The target was a DUF5615 domain-containing protein from Jiangella.

Target sequence: MKFLLDENISHRLCPSLKAAGHDAVHVSEIGLASTDDSVIVARALADGSVVVSCDHDFVQLLYASGASMPSLLLTREVDTLTSTELAELICPRCRASSRNSWMPGPIATLTPDRVRVRPLPLRPITSGTTR

Starting minibinder sequence: SDTDDIYDLFDDLMIDMNIAFVEVKRRFPKRRALREFRRFYRNAVRRLTRAARRKGSAAARRALRRLLRQLLRYFRKLMRRLRRMPNQ

Here is the predicted structure of the unmutated complex.
């Protein structure tokens, strides 16, 4: 899988994800540090990347646009983990998701103990079906 | 899966609060309602974060689960009302 790491994620996660056989780029490596979140989302869509962040502002962007992509991986309560430990939480979930080539992106919230998945798009189209 | 898991409810609530914030901003960008919603949003996040960090009794965890469910219902009801209103 391809990951685009937001500024609030340690760039040291990149080599850990690459060691597990994934592609990973931090926004600082491509000149997108301190850039609007909308530019980061557009880059991830163009590259087929999953955005990784701890900032829920990306949820607002994906909701507002009605987009089905890119996938968003939100981290919560992971600041005590090393980048290697965080990669070990991420990588098993990504392989299960990537078996079907590119899939419509979920929002995944990852804590040390579990993952919670919410489908995209976030806008309900009809009767307000809950998850 | 266990739908009573406090973490699942908290994560769902965080997403639903952000969705509601977008719709409130679209409809009430400069009105008292937007200021009141922002205050409610910040206070709710702060209370939930504090409650999630307190490892209390089983009764305290049940009360937190009830609060999270109530807040989820509130935001989903709010979203239905907002979607029926024109944007401004």
């Amino acid at each position: 899988m391809k990951f685009l790491l937001d500024e609030n994620i340690s760039h040291r996660l990149c080599p850990s994800l690459k060691a597990a056989g994934h592609d990973a780029v931090h926004v600082s490596e491509i000149g997108l540090a301190s850039t609007d979140d909308s530019v980061i989302v557009a880059r991830a869509l163009a590259d087929g990347s999953v955005v990784v962040s701890c900032d829920h502002d990306f949820v607002q962007l994906l909701y507002a646009s009605g987009a089905s992509m890119p996938s968003l991986l939100l981290t919560r309560e992971v600041d005590t983990l090393t980048s290697t430990e965080l990669a070990e939480l991420i990588c098993p979930r990504c392989r299960a998701s990537s078996r079907n080539s590119w899939m419509p992106g979920p929002i995944a919230t990852l804590t040390p103990d579990r993952v919670r998945v919410r489908p995209l798009p976030l806008r309900p189209i009809t009767s307000g079906t809950t998850r | 899966s266990d739908t009573d898991d406090i973490y699942d409810l908290f994560d769902d609530l965080m997403i639903d609060m952000n969705i509601a914030f977008v719709e409130v901003k679209r409809r009430f960008p400069k009105r008292r309602a937007l200021r009141e919603f922002r205050r409610f949003y910040r206070n709710a996040v702060r209370r939930l974060t504090r409650a999630a960090r307190r490892k209390g009794s089983a009764a305290a965890r049940r009360a937190l689960r009830r609060l999270l469910r109530q807040l989820l219902r509130y935001f989903r009801k709010l979203m239905r009302r907002l979607r029926r209103m024109p944007n401004q």

Every structure here was predicted, and every outcome came from scoring a modelled interface rather than from measurement.

## Variant 1: Ile15

With lysine in place of the binder's Ile15, predicted affinity fell sharply. This first-helix isoleucine had rested against the target's Val59 and Arg118, whereas the variant could not be placed reliably. A positive charge probably suited neither the nonpolar valine nor the positive arginine.

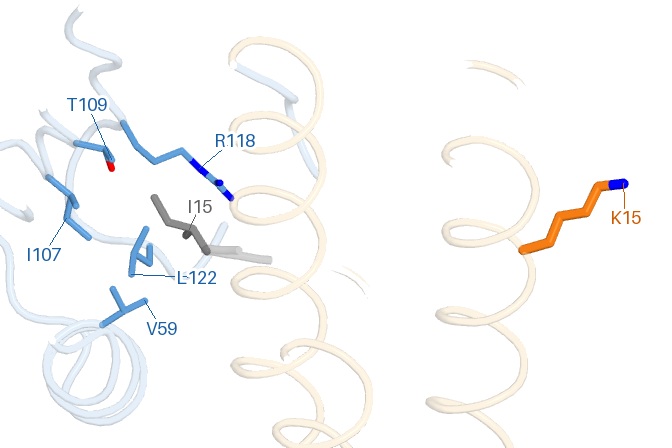
Lysine (orange) in place of Ile15 (gray), overlaid on the earlier pose, with target residues including Val59, Arg118 and Leu122 in blue. In every panel, a dashed line is a polar contact in that particular model; the discussion ignores those that don't recur across predictions.

## Variant 2: Asp5

Asparagine in place of Asp5 left the ranking about the same. A salt bridge from the first helix to target Arg114 became simple packing, suggesting that this charge pair was dispensable. The starting sequence remained the working design.

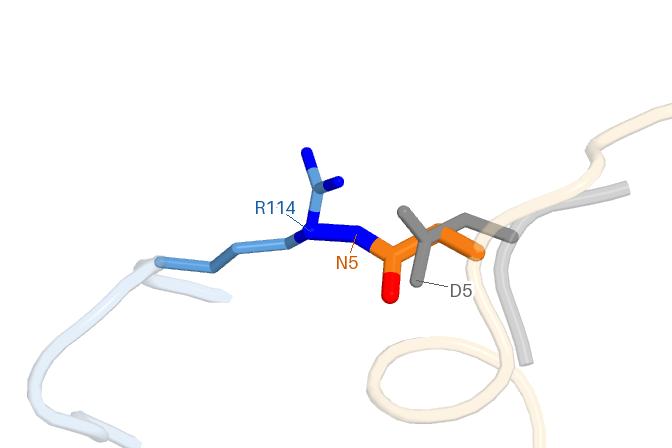
Asparagine in place of Asp5, with target Arg114.

## Variant 3: Asn18

Glutamine in place of Asn18 ranked far better and entered the working design. Midway along the first helix, asparagine had touched target Val59 and hydrogen-bonded to Gln60. Glutamine, one carbon longer, kept these contacts and also reached target His56. The pose shifted, bringing binder Ile19 against target Ile125 and parting binder Arg83 from target Pro124. Extra reach with the same amide group plausibly explained the gain.

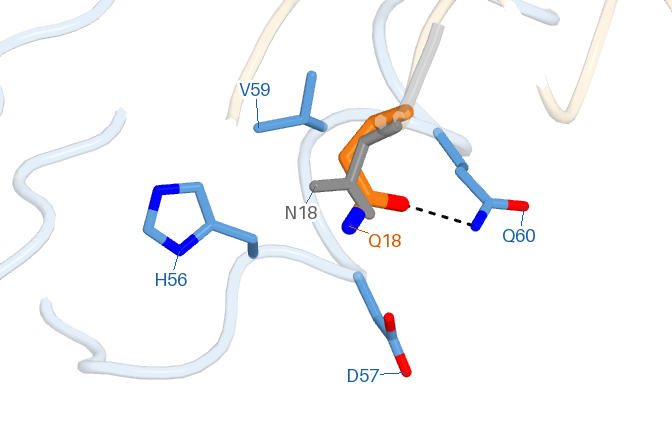
Glutamine in place of Asn18, with target His56, Val59 and Gln60.

## Variant 4: Asp11

Arginine in place of Asp11 was predicted to destabilize the complex severely. From the first helix, aspartate had formed salt bridges with the target's Arg76 and Arg114 and lain against its Thr109 and Arg116. No dependable pose emerged for the variant, probably because those three arginines repelled a fourth.

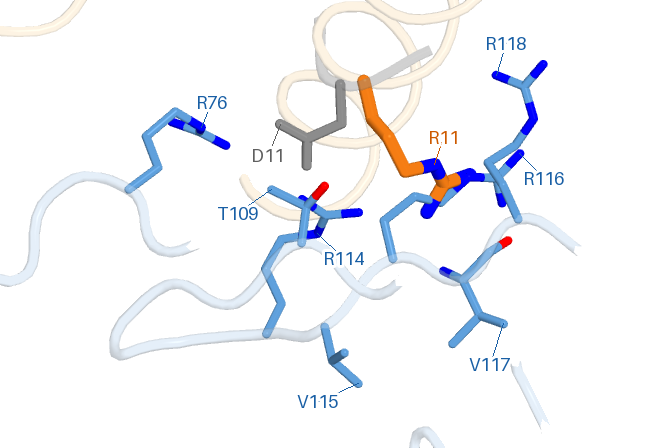
Arginine in place of Asp11, overlaid on the earlier pose, with target Arg76, Thr109, Arg114 and Arg116.

## Variant 5: Ala20

The predicted effect of glutamate in place of Ala20 was neutral, and it was not kept. The first-helix alanine had grazed target Ile125, while glutamate found no steady partner. Binder Lys77 gained a salt bridge to target Asp55, perhaps offsetting the loss of packing by binder Asp16 and Ile19 on Ile125.

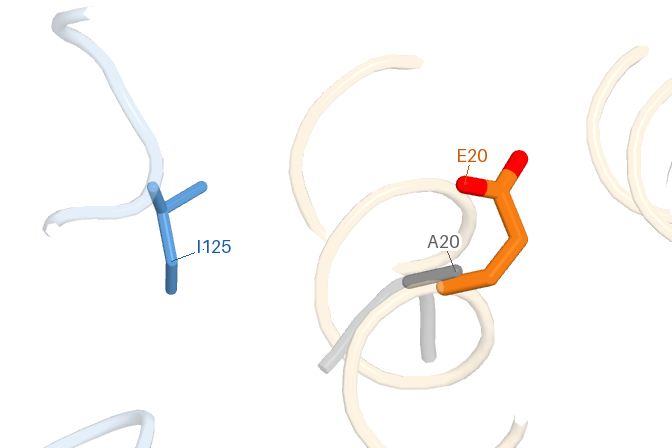
Glutamate in place of Ala20, with target Ile125.

## Variant 6: Leu9, Phe10 and Glu23

Valine in place of both Leu9 and Phe10, with leucine in place of Glu23, all in the first helix, was inferior by the score. Position 9 had no steady target contact either way. Val10 only brushed target Arg76, where phenylalanine had packed. Leu23 still touched target Tyr63 but lost glutamate's hydrogen bonds to it and to the target's Ile125 backbone. Binder Met14 also left target His56. No single replacement could be blamed.

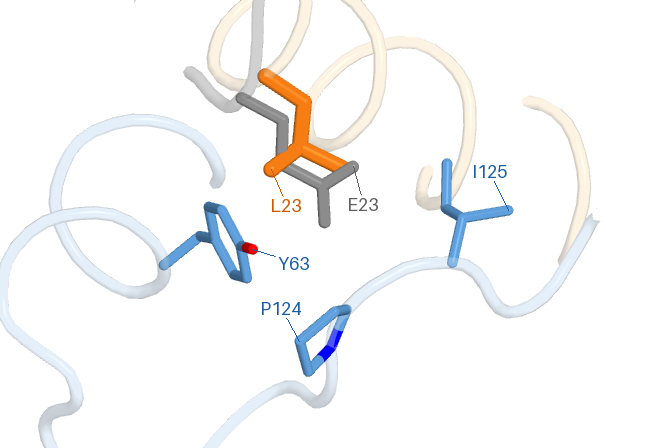
Leucine in place of Glu23, with target Tyr63, Pro124 and Ile125.

## Variant 7: Asp11

Methionine in place of Asp11 ranked far worse. It lay against the target's Thr109, Thr111, Arg114 and Arg116 but formed neither of aspartate's salt bridges. Packing apparently could not substitute for negative charge among these arginines.

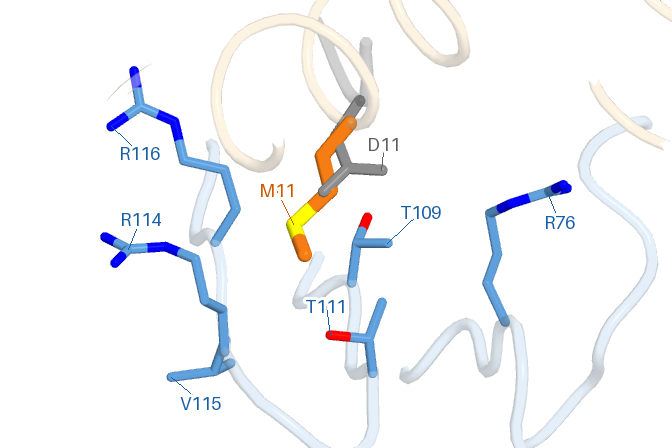
Methionine in place of Asp11, with target Arg76, Thr109, Thr111, Arg114 and Arg116.

## Variant 8: Ala20

Predicted affinity fell with methionine in place of Ala20. Alanine's faint contact with target Ile125 vanished, and the longer side chain made no lasting one. Glutamate had lost the same contact without a net penalty, so that loss alone did not explain the decline.

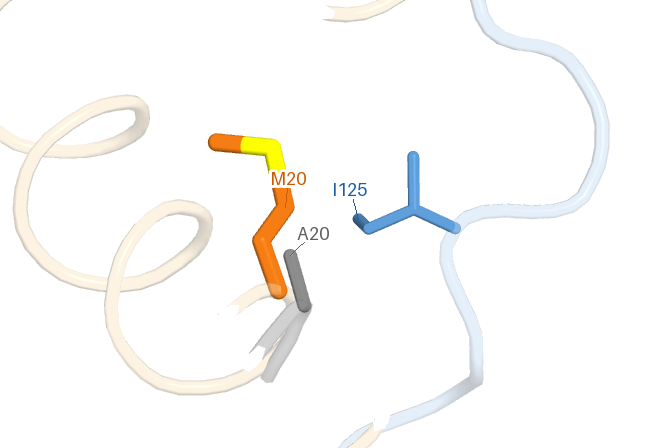
Methionine in place of Ala20, with target Ile125.

## Variant 9: Phe10, Asp11 and Lys25

Glutamine in place of Phe10, glutamate in place of Asp11 and phenylalanine in place of Lys25 left predicted affinity essentially unchanged and were not adopted. Gln10 only skimmed target Arg76, and Phe25 lost lysine's hydrogen bond to target Gln60. Glu11 kept the salt bridge to Arg76, while binder Asp4 took over the one to target Arg114. Preserved charge, along with new packing elsewhere on target His56 and Ala64, may have balanced the losses.

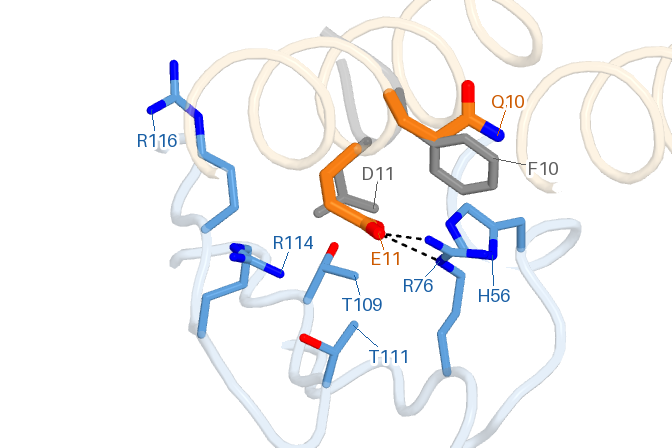
Glutamate in place of Asp11 and glutamine in place of Phe10, with target Arg76, Arg114 and Arg116.

## Variant 10: Phe10

Methionine in place of Phe10 had a strongly negative predicted effect. The aromatic ring had leaned on target Arg76, whereas methionine held no steady contact. Yet glutamine had weakened that contact in a combination with no net penalty, so lost ring packing was at most a partial explanation.

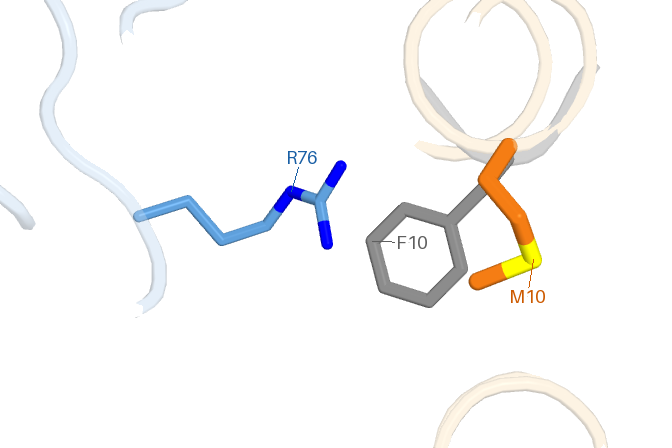
Methionine in place of Phe10, with target Arg76.

## Variant 11: binder Arg76

Serine in place of the binder's own Arg76, in the third helix, ranked worse. Arginine had lightly touched the target's Gly128 and Thr130, and serine grazed only Gly128. Such marginal contacts offered no clear explanation.

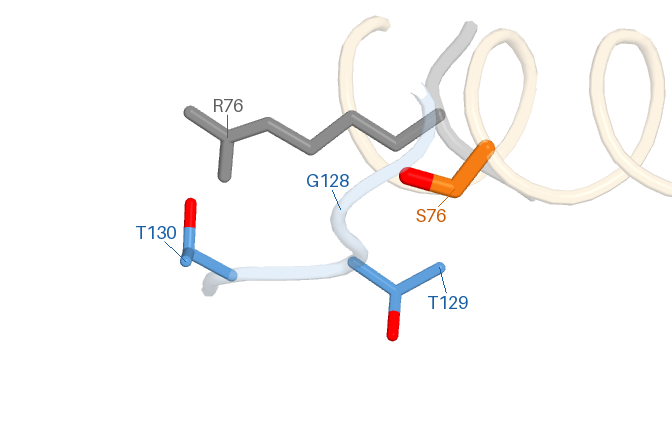
Serine in place of binder Arg76, with target Gly128, Thr129 and Thr130.

## Variant 12: Gln18, Phe21 and Arg83

Together, methionine in place of Gln18, tyrosine in place of Phe21 and lysine in place of Arg83 were predicted to destabilize the complex. Met18 preserved glutamine's packing but lost its hydrogen bond to target Gln60, and Tyr21 scarcely met Gln60, on which phenylalanine had rested. Position 83, in the third helix, stayed peripheral. The looser hold on Gln60 was a plausible cause, though no replacement was tested alone.

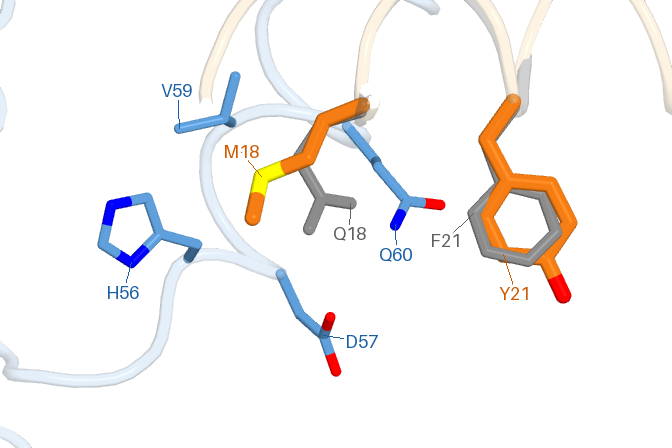
Methionine in place of Gln18 and tyrosine in place of Phe21, with target His56, Val59 and Gln60.

## Variant 13: Phe10, Glu23 and Ala52

Isoleucine in place of Phe10, arginine in place of Glu23 and valine in place of Ala52 ranked about level with the working design, which was retained. Ile10 only brushed target Arg76, Arg23 touched target Tyr63 without glutamate's hydrogen bonds, and Val52, in the second helix, lost alanine's faint contacts. The pose shifted, losing packing on target Ile125 and gaining some on Ala64. Neither Phe10 nor Glu23 seemed indispensable in this setting.

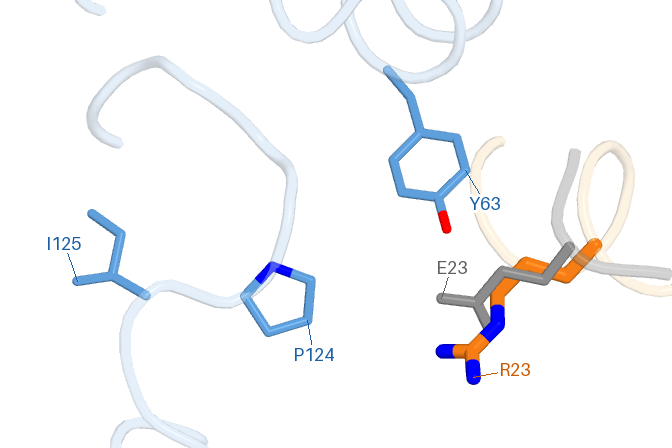
Arginine in place of Glu23, with target Tyr63, Pro124 and Ile125.

## Variant 14: Gln18, Phe21 and Asn43

With arginine in place of Gln18 and alanine in place of both Phe21 and Asn43, predicted affinity fell steeply. Arg18 kept the packing but not the hydrogen bond to target Gln60, which the small Ala21 hardly reached. Position 43, in the second helix, had no steady target contact before or after. Weakened contacts around Gln60 were again a likely cause, with individual contributions unresolved.

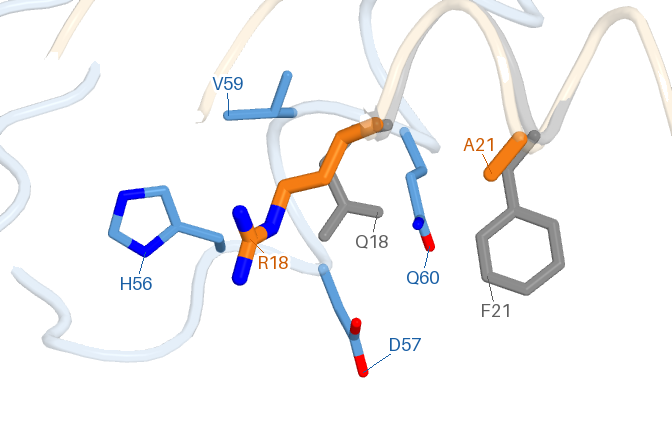
Arginine in place of Gln18 and alanine in place of Phe21, with target His56, Val59 and Gln60.

## Variant 15: Pro29

Serine in place of Pro29 was superior by the score and was carried forward. Neither residue made steady contact with the target from this binder loop, so contacts did not explain the gain. Serine may have let the backbone settle in a way that rigid proline prevented.

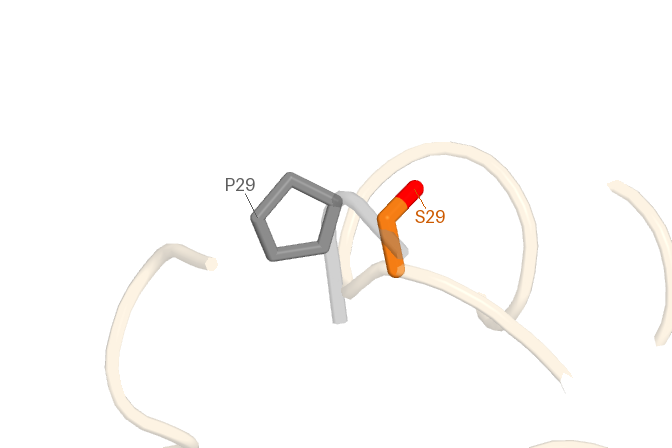
Serine in place of Pro29, with the old binder overlaid on the new pose and no target residue near enough to draw.

## Variant 16: Tyr7, Tyr74 and Leu78

Predicted affinity rose with glutamate in place of both Tyr7 and Tyr74 and asparagine in place of Leu78, and all three joined the working design. In the first helix, Glu7 kept tyrosine's packing on target Arg114 and added a salt bridge to target Arg76. In the third, Asn78 hydrogen-bonded to target Gln60, which leucine had merely grazed, while position 74 lost a faint contact with target His56.

Like charges also met: binder Glu7, Glu74 and Arg66 lay near target Glu77, Asp57 and Arg76, respectively. The new bonds may have outweighed this repulsion, but the credit belonged to the combination.

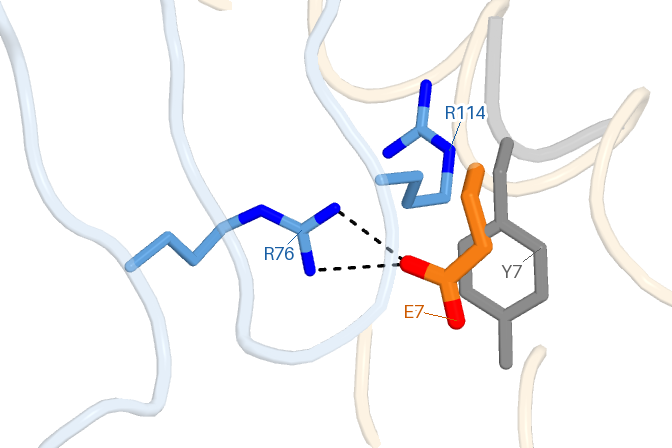
Glutamate in place of Tyr7, with target Arg76 and Arg114.

## Variant 17: Asp4

Glutamate in place of Asp4 had no appreciable predicted effect and was not kept. Near the start of the first helix, either acid made only glancing contact with target Arg114, so the added length apparently offered nothing.

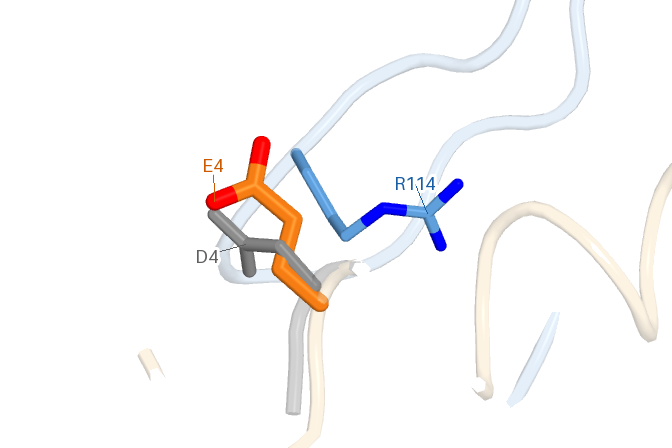
Glutamate in place of Asp4, with target Arg114.

## The final design and its lessons

The best design was variant 16, which ranked far better than the start and had a confidently predicted interface. Its new residues were Glu7, Gln18, Ser29, Glu74 and Asn78.

Final sequence: SDTDDIEDLFDDLMIDMQIAFVEVKRRFSKRRALREFRRFYRNAVRRLTRAARRKGSAAARRALRRLLRQLLREFRKNMRRLRRMPNQ

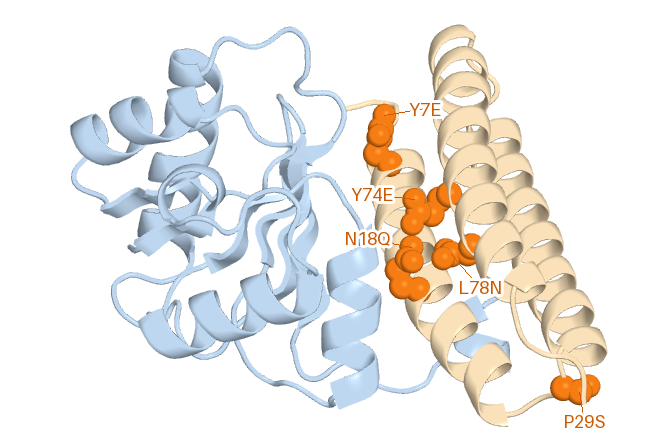
The final complex, with the target pale blue, the binder pale orange and side chains differing from the start as orange spheres.

The predictions favored a first helix that presented acids to the target's Arg76, Arg114, Arg116 and Arg118. Binder positions 7, 8, 11, 12 and 16 supplied them, with the clearest evidence for negative charge at 11. Further along, nonpolar Met14, Ile15, Ile19 and Val22 covered a target surface including His56, Val59, Tyr63 and Leu122, though only Ile15 was tested.

Around target Gln60, the predictions favored glutamine at binder position 18, which combined reach with hydrogen bonding. Phe21 and Asn78 of the binder also met Gln60, but their contributions were never isolated. Away from the interface, serine was preferred to proline at 29.

The choices to avoid, by these predictions, were positive charge at binder positions 11 and 15, methionine at 10, 11 or 20, serine at 76, and combinations that gave up both hydrogen bonding and packing at target Gln60.